# A nanobody against an anaerobic benzoate catabolism regulator

## The starting design

The starting design was a nanobody (VHH) set against a largely helical surface of the anaerobic benzoate catabolism transcriptional regulator from Coriobacteriia.

Target sequence, possibly one domain of the protein: MDESRFRNTRIELGSTIKRLRVAQGLSQRKLALMIGMDYSYICNIENGRANASIDALLKIADGLGVRLRDLIP

Starting nanobody: QVQLVESGGALVQPGGSLRLSCAASGFTVSDYGMSWYRQAPGKEREWVAAILRISGRTSYEDSVKGRFTISRDDARNTVYLQMNSLKPEDTAVYYCARPALTSSSPELYWGQGTQVTVSS

The structures and binding effects described here, however plausible, were computed and not measured. Numbering is sequential along each chain and follows no antibody scheme.

CDR2 gathered around target D62, which hydrogen-bonded to the backbones of binder R53, I54 and S55 and to the S55 side chain. Binder L52 rested on target D62 and G63, while binder R57 reached the backbone of target L33 and M34. In CDR1, G33 made a main-chain hydrogen bond with target G65.

From the framework, Y37 met target Q24, and W47 covered target L26 and K30. CDR3 laid P99 on target G65 and V66, L101 on target L20 and D70, and L108 on target Q24.

All mutations were in the binder. Each mutant was built from and compared with the reference, the best design up to that point.

## I54H+S55R+R57F

What I54H+S55R+R57F did to predicted binding was weaken it. These CDR2 positions had held target D62 and the backbone of target L33 and M34. The mutant could not be placed reliably, so its contacts were unknown. Losing the serine and arginine hydrogen bonds was one possible cause.

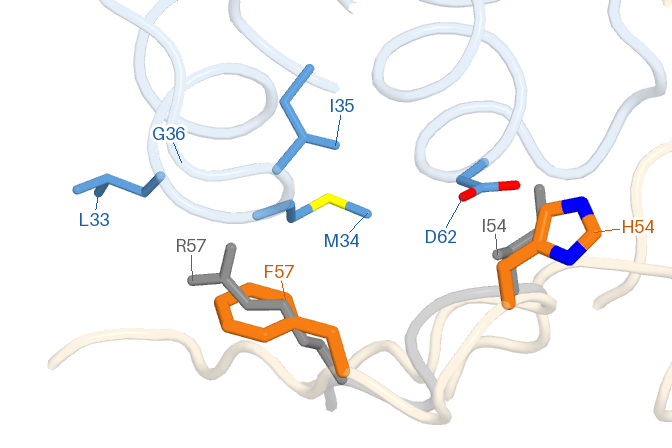
I54H and R57F near target L33, M34 and D62, with old side chains gray, new ones orange and target residues blue. In every panel, a dashed line is a polar contact in that particular model; the description keeps to bonds found in a majority of the models.

## Y32R+A50V

The computed outcome of Y32R+A50V was a complex of about unchanged stability, and the reference stayed. In CDR2, valine packed against target M34, which alanine had only grazed. In CDR1, a tyrosine that hardly reached target G65 became a positive charge near target R67. A packing gain and a repulsion may have cancelled, or both may have mattered little.

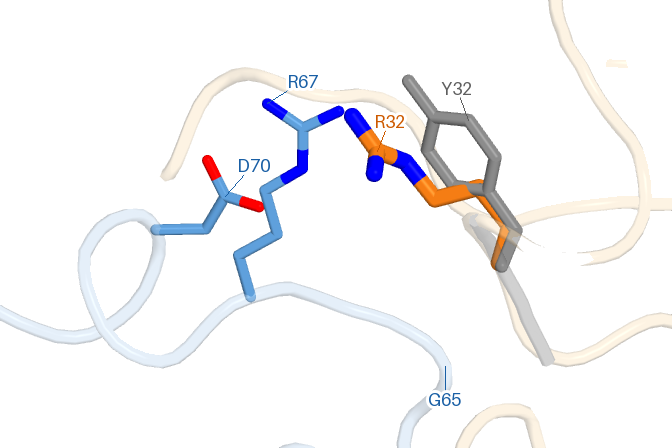
Y32R beside target G65, R67 and D70.

## G33Y+S59H

Our model suggested that G33Y+S59H severely hindered recognition of the target. Binder G33 had bonded to the backbone of target G65, and binder S59 had lain against target M34. No dependable structure emerged. The new rings may have crowded these close approaches, but neither could be singled out.

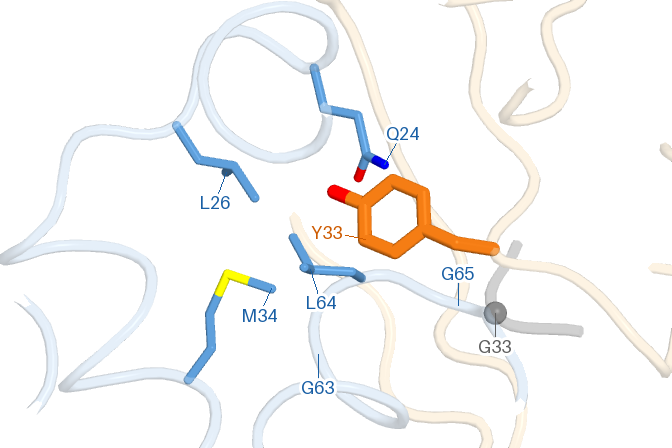
G33Y with target Q24, M34, G63 and G65.

## G33K

The G33K variant was expected to bind the target far more tightly than the reference, and it became the new reference. Glycine had offered just a backbone hydrogen bond to target G65. Lysine instead packed along target M34, G63 and G65 and hydrogen-bonded to target Q24 and the G63 backbone. Binder A50 also came to rest on target M34.

As a lone mutation, G33K earned the credit. Lysine has a slender hydrocarbon stem and a tip that donates hydrogen bonds, so it probably filled space left empty by glycine while satisfying the polar groups around it.

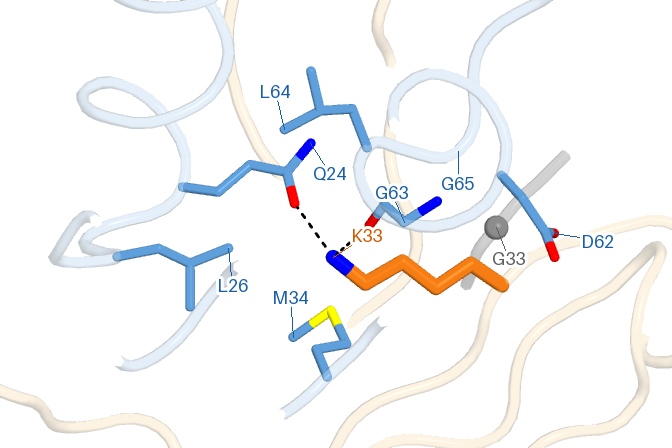
G33K among target Q24, M34, G63 and G65.

## L52W+R53L

What L52W+R53L did to modelled binding was weaken it greatly. In CDR2, L52 had sat against target M34, D62 and G63, whereas R53 only brushed target D62 in this reference. The mutant's placement was too uncertain to read contacts from. Tryptophan may have been too large for the leucine's site, though R53L could also have contributed.

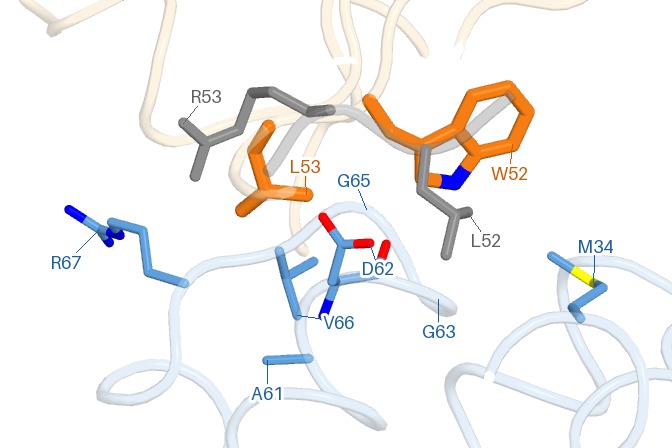
L52W and R53L near target M34, D62, G63 and R67.

## S55T+S104G+P106L

The predicted outcome of S55T+S104G+P106L was a more stable complex, and all three mutations joined K33 in the reference. In CDR3, P106 had scarcely reached target A23, but leucine spread over target L20, A23 and Q24. Binder G104 lightly touched target R19 and L20, where serine had made no lasting contact, and binder L101 regained its packing on target D70. In CDR2, T55 kept both of serine's hydrogen bonds to target D62.

Covering a mostly nonpolar patch of helix with leucine was the likeliest source of the gain, although this mutant did not isolate it.

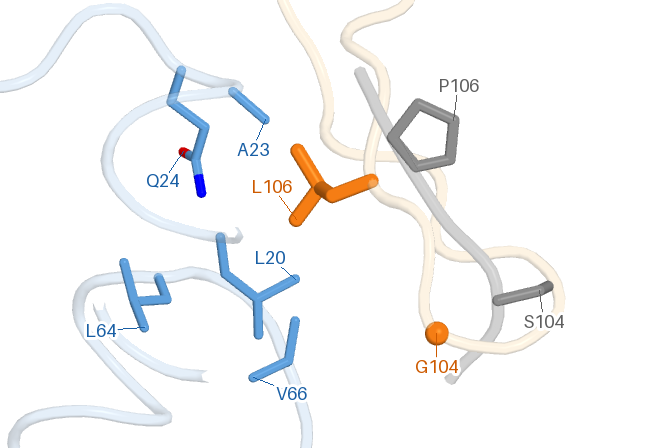
P106L and S104G with target L20, A23 and Q24.

## I54L+T58I

Our model suggested that I54L+T58I enhanced recognition of the target, and both CDR2 mutations were carried into the reference. Leucine, like isoleucine, packed on target D62 and bonded to it through the backbone. Binder position 58 had no persistent target contact before or after. The contacts therefore did not explain the improvement.

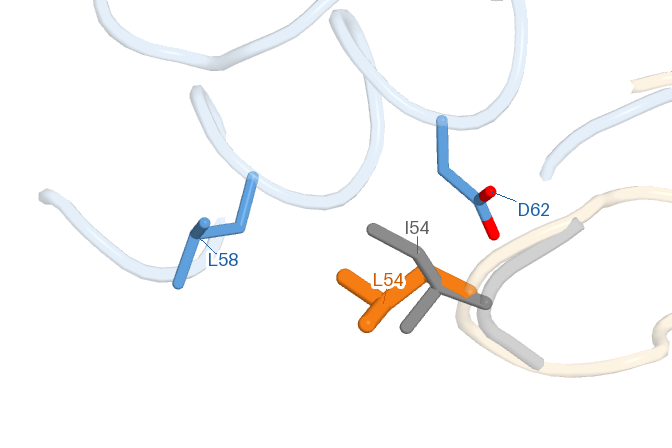
I54L beside target L58 and D62.

## L54A+R57Q

The L54A+R57Q variant was expected to bind less tightly than the reference. Alanine preserved the backbone bond and packing with target D62. Binder R57 had bonded to the backbone of target L33 and M34 and leaned on target I35, but glutamine kept only the bond to M34. The shorter side chain seemed unable to match arginine's reach, though the smaller alanine may also have cost something.

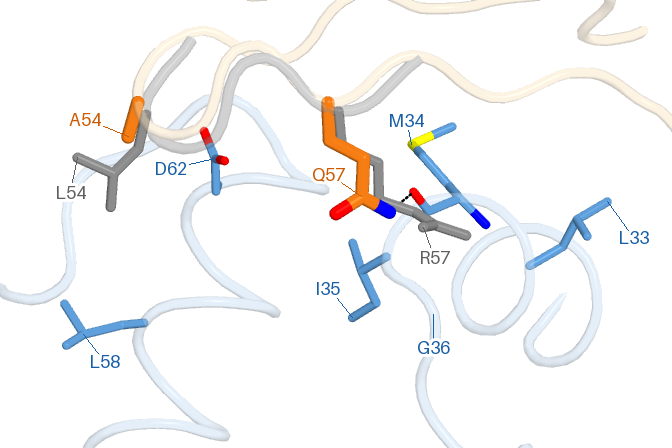
R57Q and L54A with target L33, M34, I35 and D62.

## L101W+G104R+L106R

What L101W+G104R+L106R did to computed binding was weaken it. In CDR3, tryptophan gave up leucine's packing on target V66 and D70 and merely skimmed target G65 and R67. Binder R104 lost the backbone hydrogen bond that glycine made to target R19 in this reference. Binder R106 still touched target A23, but left target L20 and Q24 to lie against target R19, another positive charge. Lost packing and repulsion plausibly acted together.

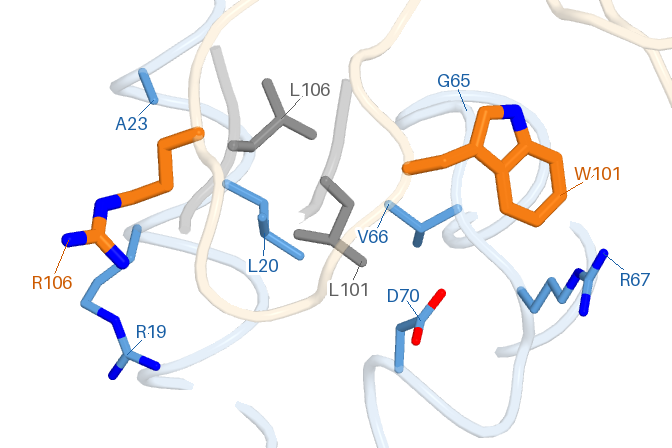
L106R and L101W near target R19, A23, V66 and D70.

## K33L+A50S+R57F

The modelled outcome of K33L+A50S+R57F was a much less stable complex. Leucine at binder position 33 still touched target M34 and G65, but could not make lysine's hydrogen bonds to target Q24 and G63. Binder F57 lay on target M34, I35 and G36 without arginine's bonds to the backbone. Binder S50 stayed against target M34, and binder S59 gained a bond to that residue's backbone. Nonpolar contact was apparently a poor exchange for the lost hydrogen bonds.

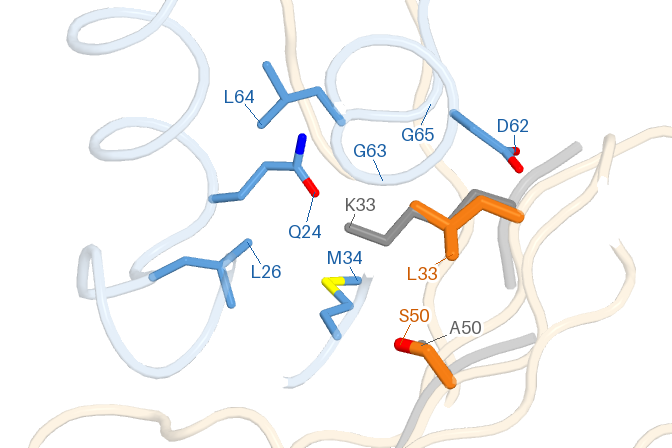
K33L and A50S with target Q24, M34, G63 and G65.

## K33S+L54Y+A100Q

Our model suggested that K33S+L54Y+A100Q hindered recognition of the target. Serine hydrogen-bonded to target D62 but gave up lysine's contacts with target Q24, M34, G63 and G65. Binder Y54 held target D62 as leucine had, and position 100 in CDR3 remained out of contact.

Binder E46 gained a salt bridge to target K30, and binder S59 a bond to the target M34 backbone. These additions did not rescue the mutant, perhaps because serine left the lysine's space unfilled.

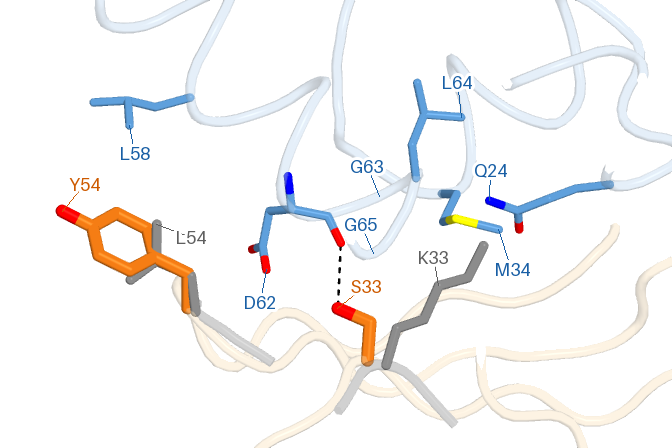
K33S and L54Y near target Q24, M34, D62 and G63.

## S105G

The S105G variant was expected to bind about as well as the reference, and it was not kept. This CDR3 serine had only a glancing contact with target R19, and glycine had no steady one. The side chain appeared to contribute little.

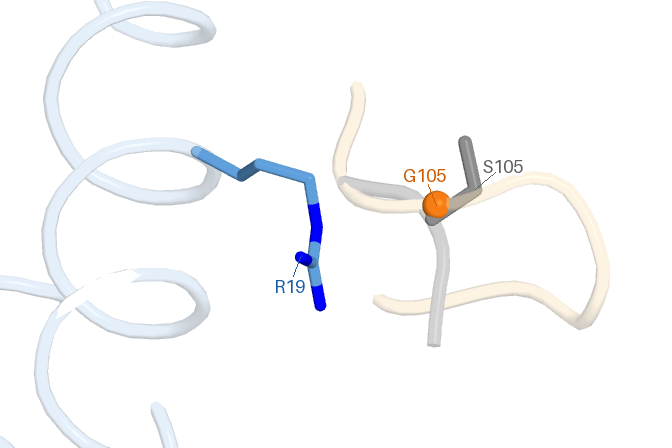
S105G beside target R19.

## K33F+L106P

What K33F+L106P did to predicted binding was weaken it sharply. Phenylalanine lay on target D62 and G63 with none of lysine's hydrogen bonds. Proline touched target L20, Q24 and V66 but no longer A23.

The changes extended to CDR2, where the R53 backbone and the T55 side chain lost their bonds to target D62. Binder R53 was no longer near the like charge of target R67, and binder S59 bonded to the target M34 backbone, but neither compensated. The rigid phenyl ring may have shifted how the nanobody sat.

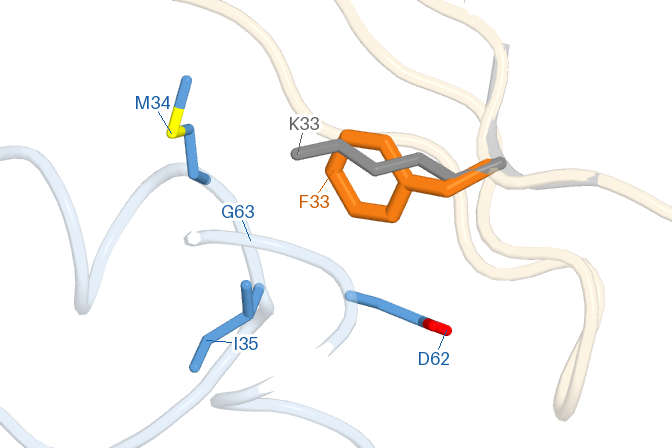
K33F near target M34, D62 and G63, with the old binder laid onto the new pose.

## L54G

The computed outcome of L54G was a destabilized complex. Glycine lost both the packing and the backbone bond to target D62, and the hydrogen bonds from the binder's R53 backbone and T55 went too. Binder R53 formed a salt bridge with that aspartate instead. Because glycine makes a backbone more flexible, this single mutation suggested that a side chain at position 54 helped hold CDR2 in shape.

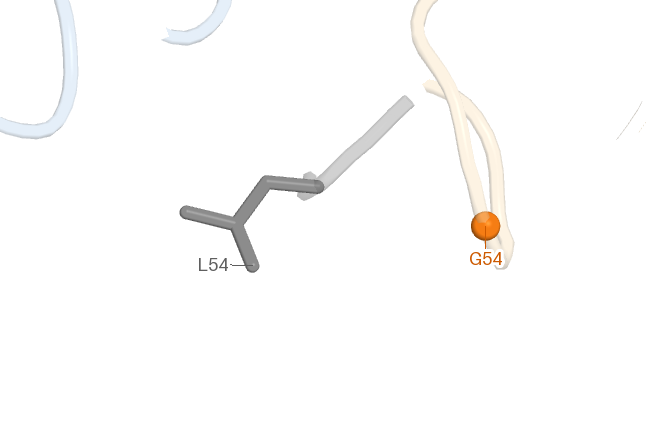
L54G, with the old binder laid onto the new pose and no target residue close enough to draw.

## L54H+L101H+S105Y

Our model suggested that L54H+L101H+S105Y strongly hindered recognition of the target. Binder H54 retained the contacts with target D62, so the visible losses lay in CDR3. There, H101 left target V66 and D70 and only grazed target R67, while L106 lost its packing on target A23. Binder Y105 traded a faint touch on target R19 for one on L20. Replacing a well-seated leucine with a polar ring may have loosened the loop.

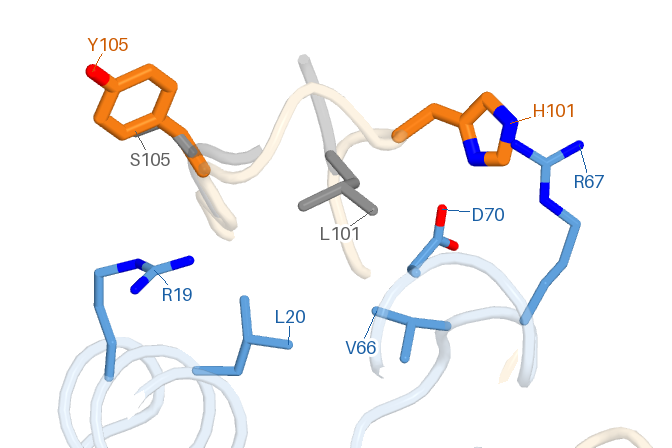
L101H and S105Y with target R19, L20, V66, R67 and D70.

## L52G+L106P

The L52G+L106P variant was expected to bind far less tightly than the reference. Binder L52 had covered target M34, D62 and G63, and binder L106 had covered target L20, A23 and Q24. No trustworthy arrangement of the complex was found. Removing leucines from two separate patches presumably cost too much packing.

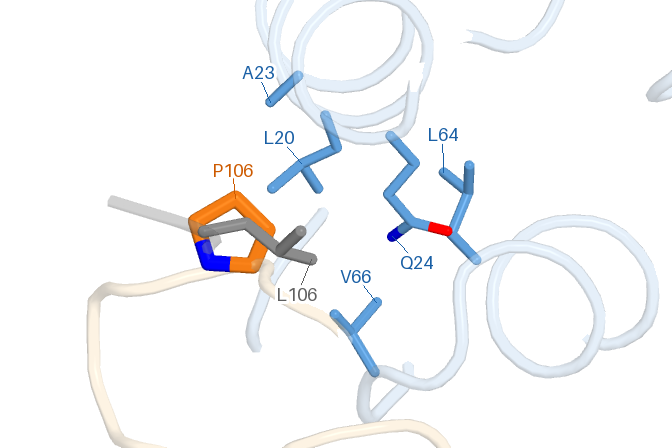
L106P near target L20, A23 and Q24.

## A100D+S103G+S105R

What A100D+S103G+S105R did to modelled binding was leave it much as it was, so the reference stood. Of these CDR3 residues, only S105 had even brushed the target, at R19, and none of the replacements made a lasting contact. The new charges were probably tolerated because they stayed outside the interface.

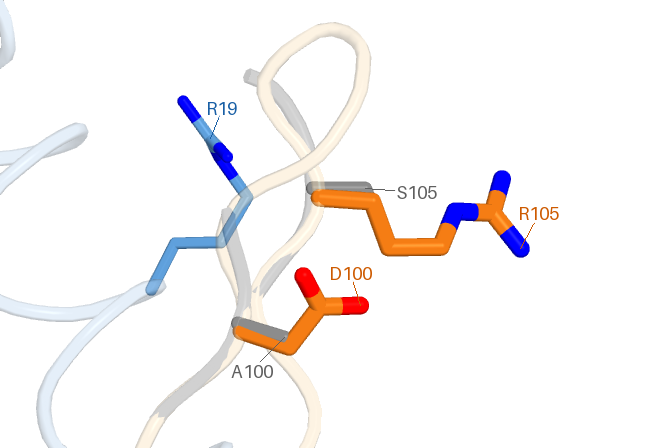
S105R and A100D with target R19.

## R53T+R57K

The predicted outcome of R53T+R57K was a less stable complex. Threonine kept the backbone bond to target D62 and removed a like charge near target R67, but also lost the packing there. Lysine rested on target M34 and I35 without arginine's bonds to the target L33 and M34 backbone.

New contacts from binder L54 to target L58 and from binder S59 to target M34 did not make up the difference. Position 57 seemed to need arginine's broad hydrogen-bonding head as well as any charge, although R53T may have shared in the loss.

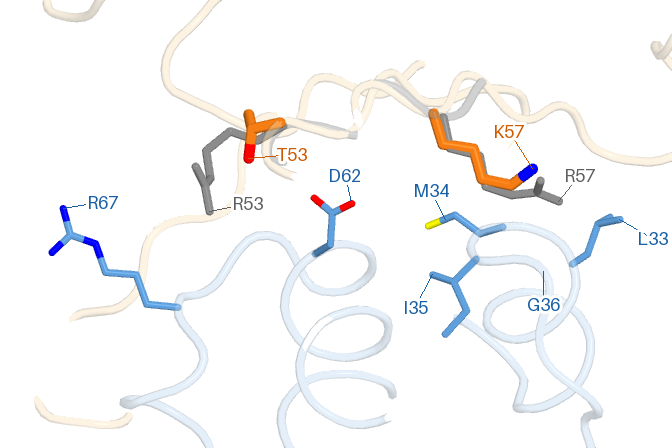
R57K and R53T near target L33, M34, I35, D62 and R67.

## L54Y+L106P

Our model suggested that L54Y+L106P hindered recognition of the target. Tyrosine maintained the contacts with target D62, but proline came away from target L20, A23 and Q24, and binder L101 lost target D70. Binder E46 gained a salt bridge to target K30, and binder S59 a bond to the target M34 backbone. The lost CDR3 packing probably outweighed both.

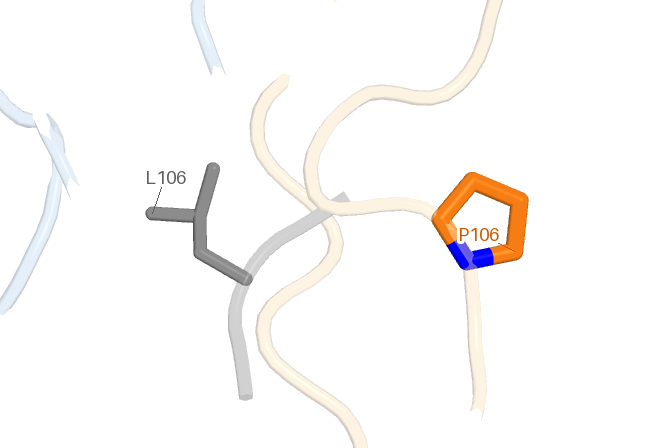
L106P, with the old binder superimposed on the new pose and no target residue near enough to show.

## The best design

The best design carried G33K+I54L+S55T+T58I+S104G+P106L. It was predicted to bind far better than the start, and its interface was modelled with confidence.

Final nanobody: QVQLVESGGALVQPGGSLRLSCAASGFTVSDYKMSWYRQAPGKEREWVAAILRLTGRISYEDSVKGRFTISRDDARNTVYLQMNSLKPEDTAVYYCARPALTSGSLELYWGQGTQVTVSS

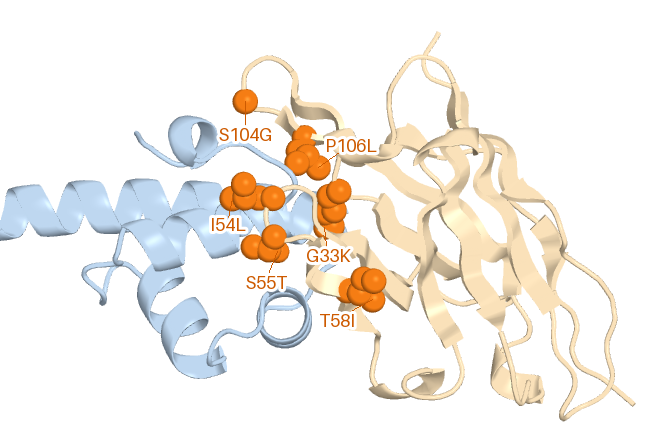
The whole final complex, with the target pale blue, the binder pale orange and side chains that differ from the start as orange spheres.

## What this target wants from a binder

Most clearly, the predictions favored lysine at binder position 33, where a long, slim side chain could pack on target M34, G63 and G65 while hydrogen-bonding to Q24 and the G63 backbone. Mutants with leucine, serine, phenylalanine or tyrosine there fared worse, though each carried other mutations.

In CDR2, they favored a backbone at positions 53 to 55 wrapped around target D62, with a small hydroxyl side chain at 55 and leucines at 52 and 54. Arginine was preferred at binder position 57, facing the backbone of target L33 and M34. In CDR3, they favored leucine at 101 against target V66 and D70, and at 106 against target L20, A23 and Q24. Binder Y37, W47, P99 and L108 also lined the interface but were never varied, while positions 100, 103 and 105 tolerated several changes.

The predictions argued against glycine at binder position 54. With less certainty, since the mutations came in groups, they also disfavored very large or very small residues at 52, aromatic rings at 101, proline at 106, and a positive charge pressed against target R19.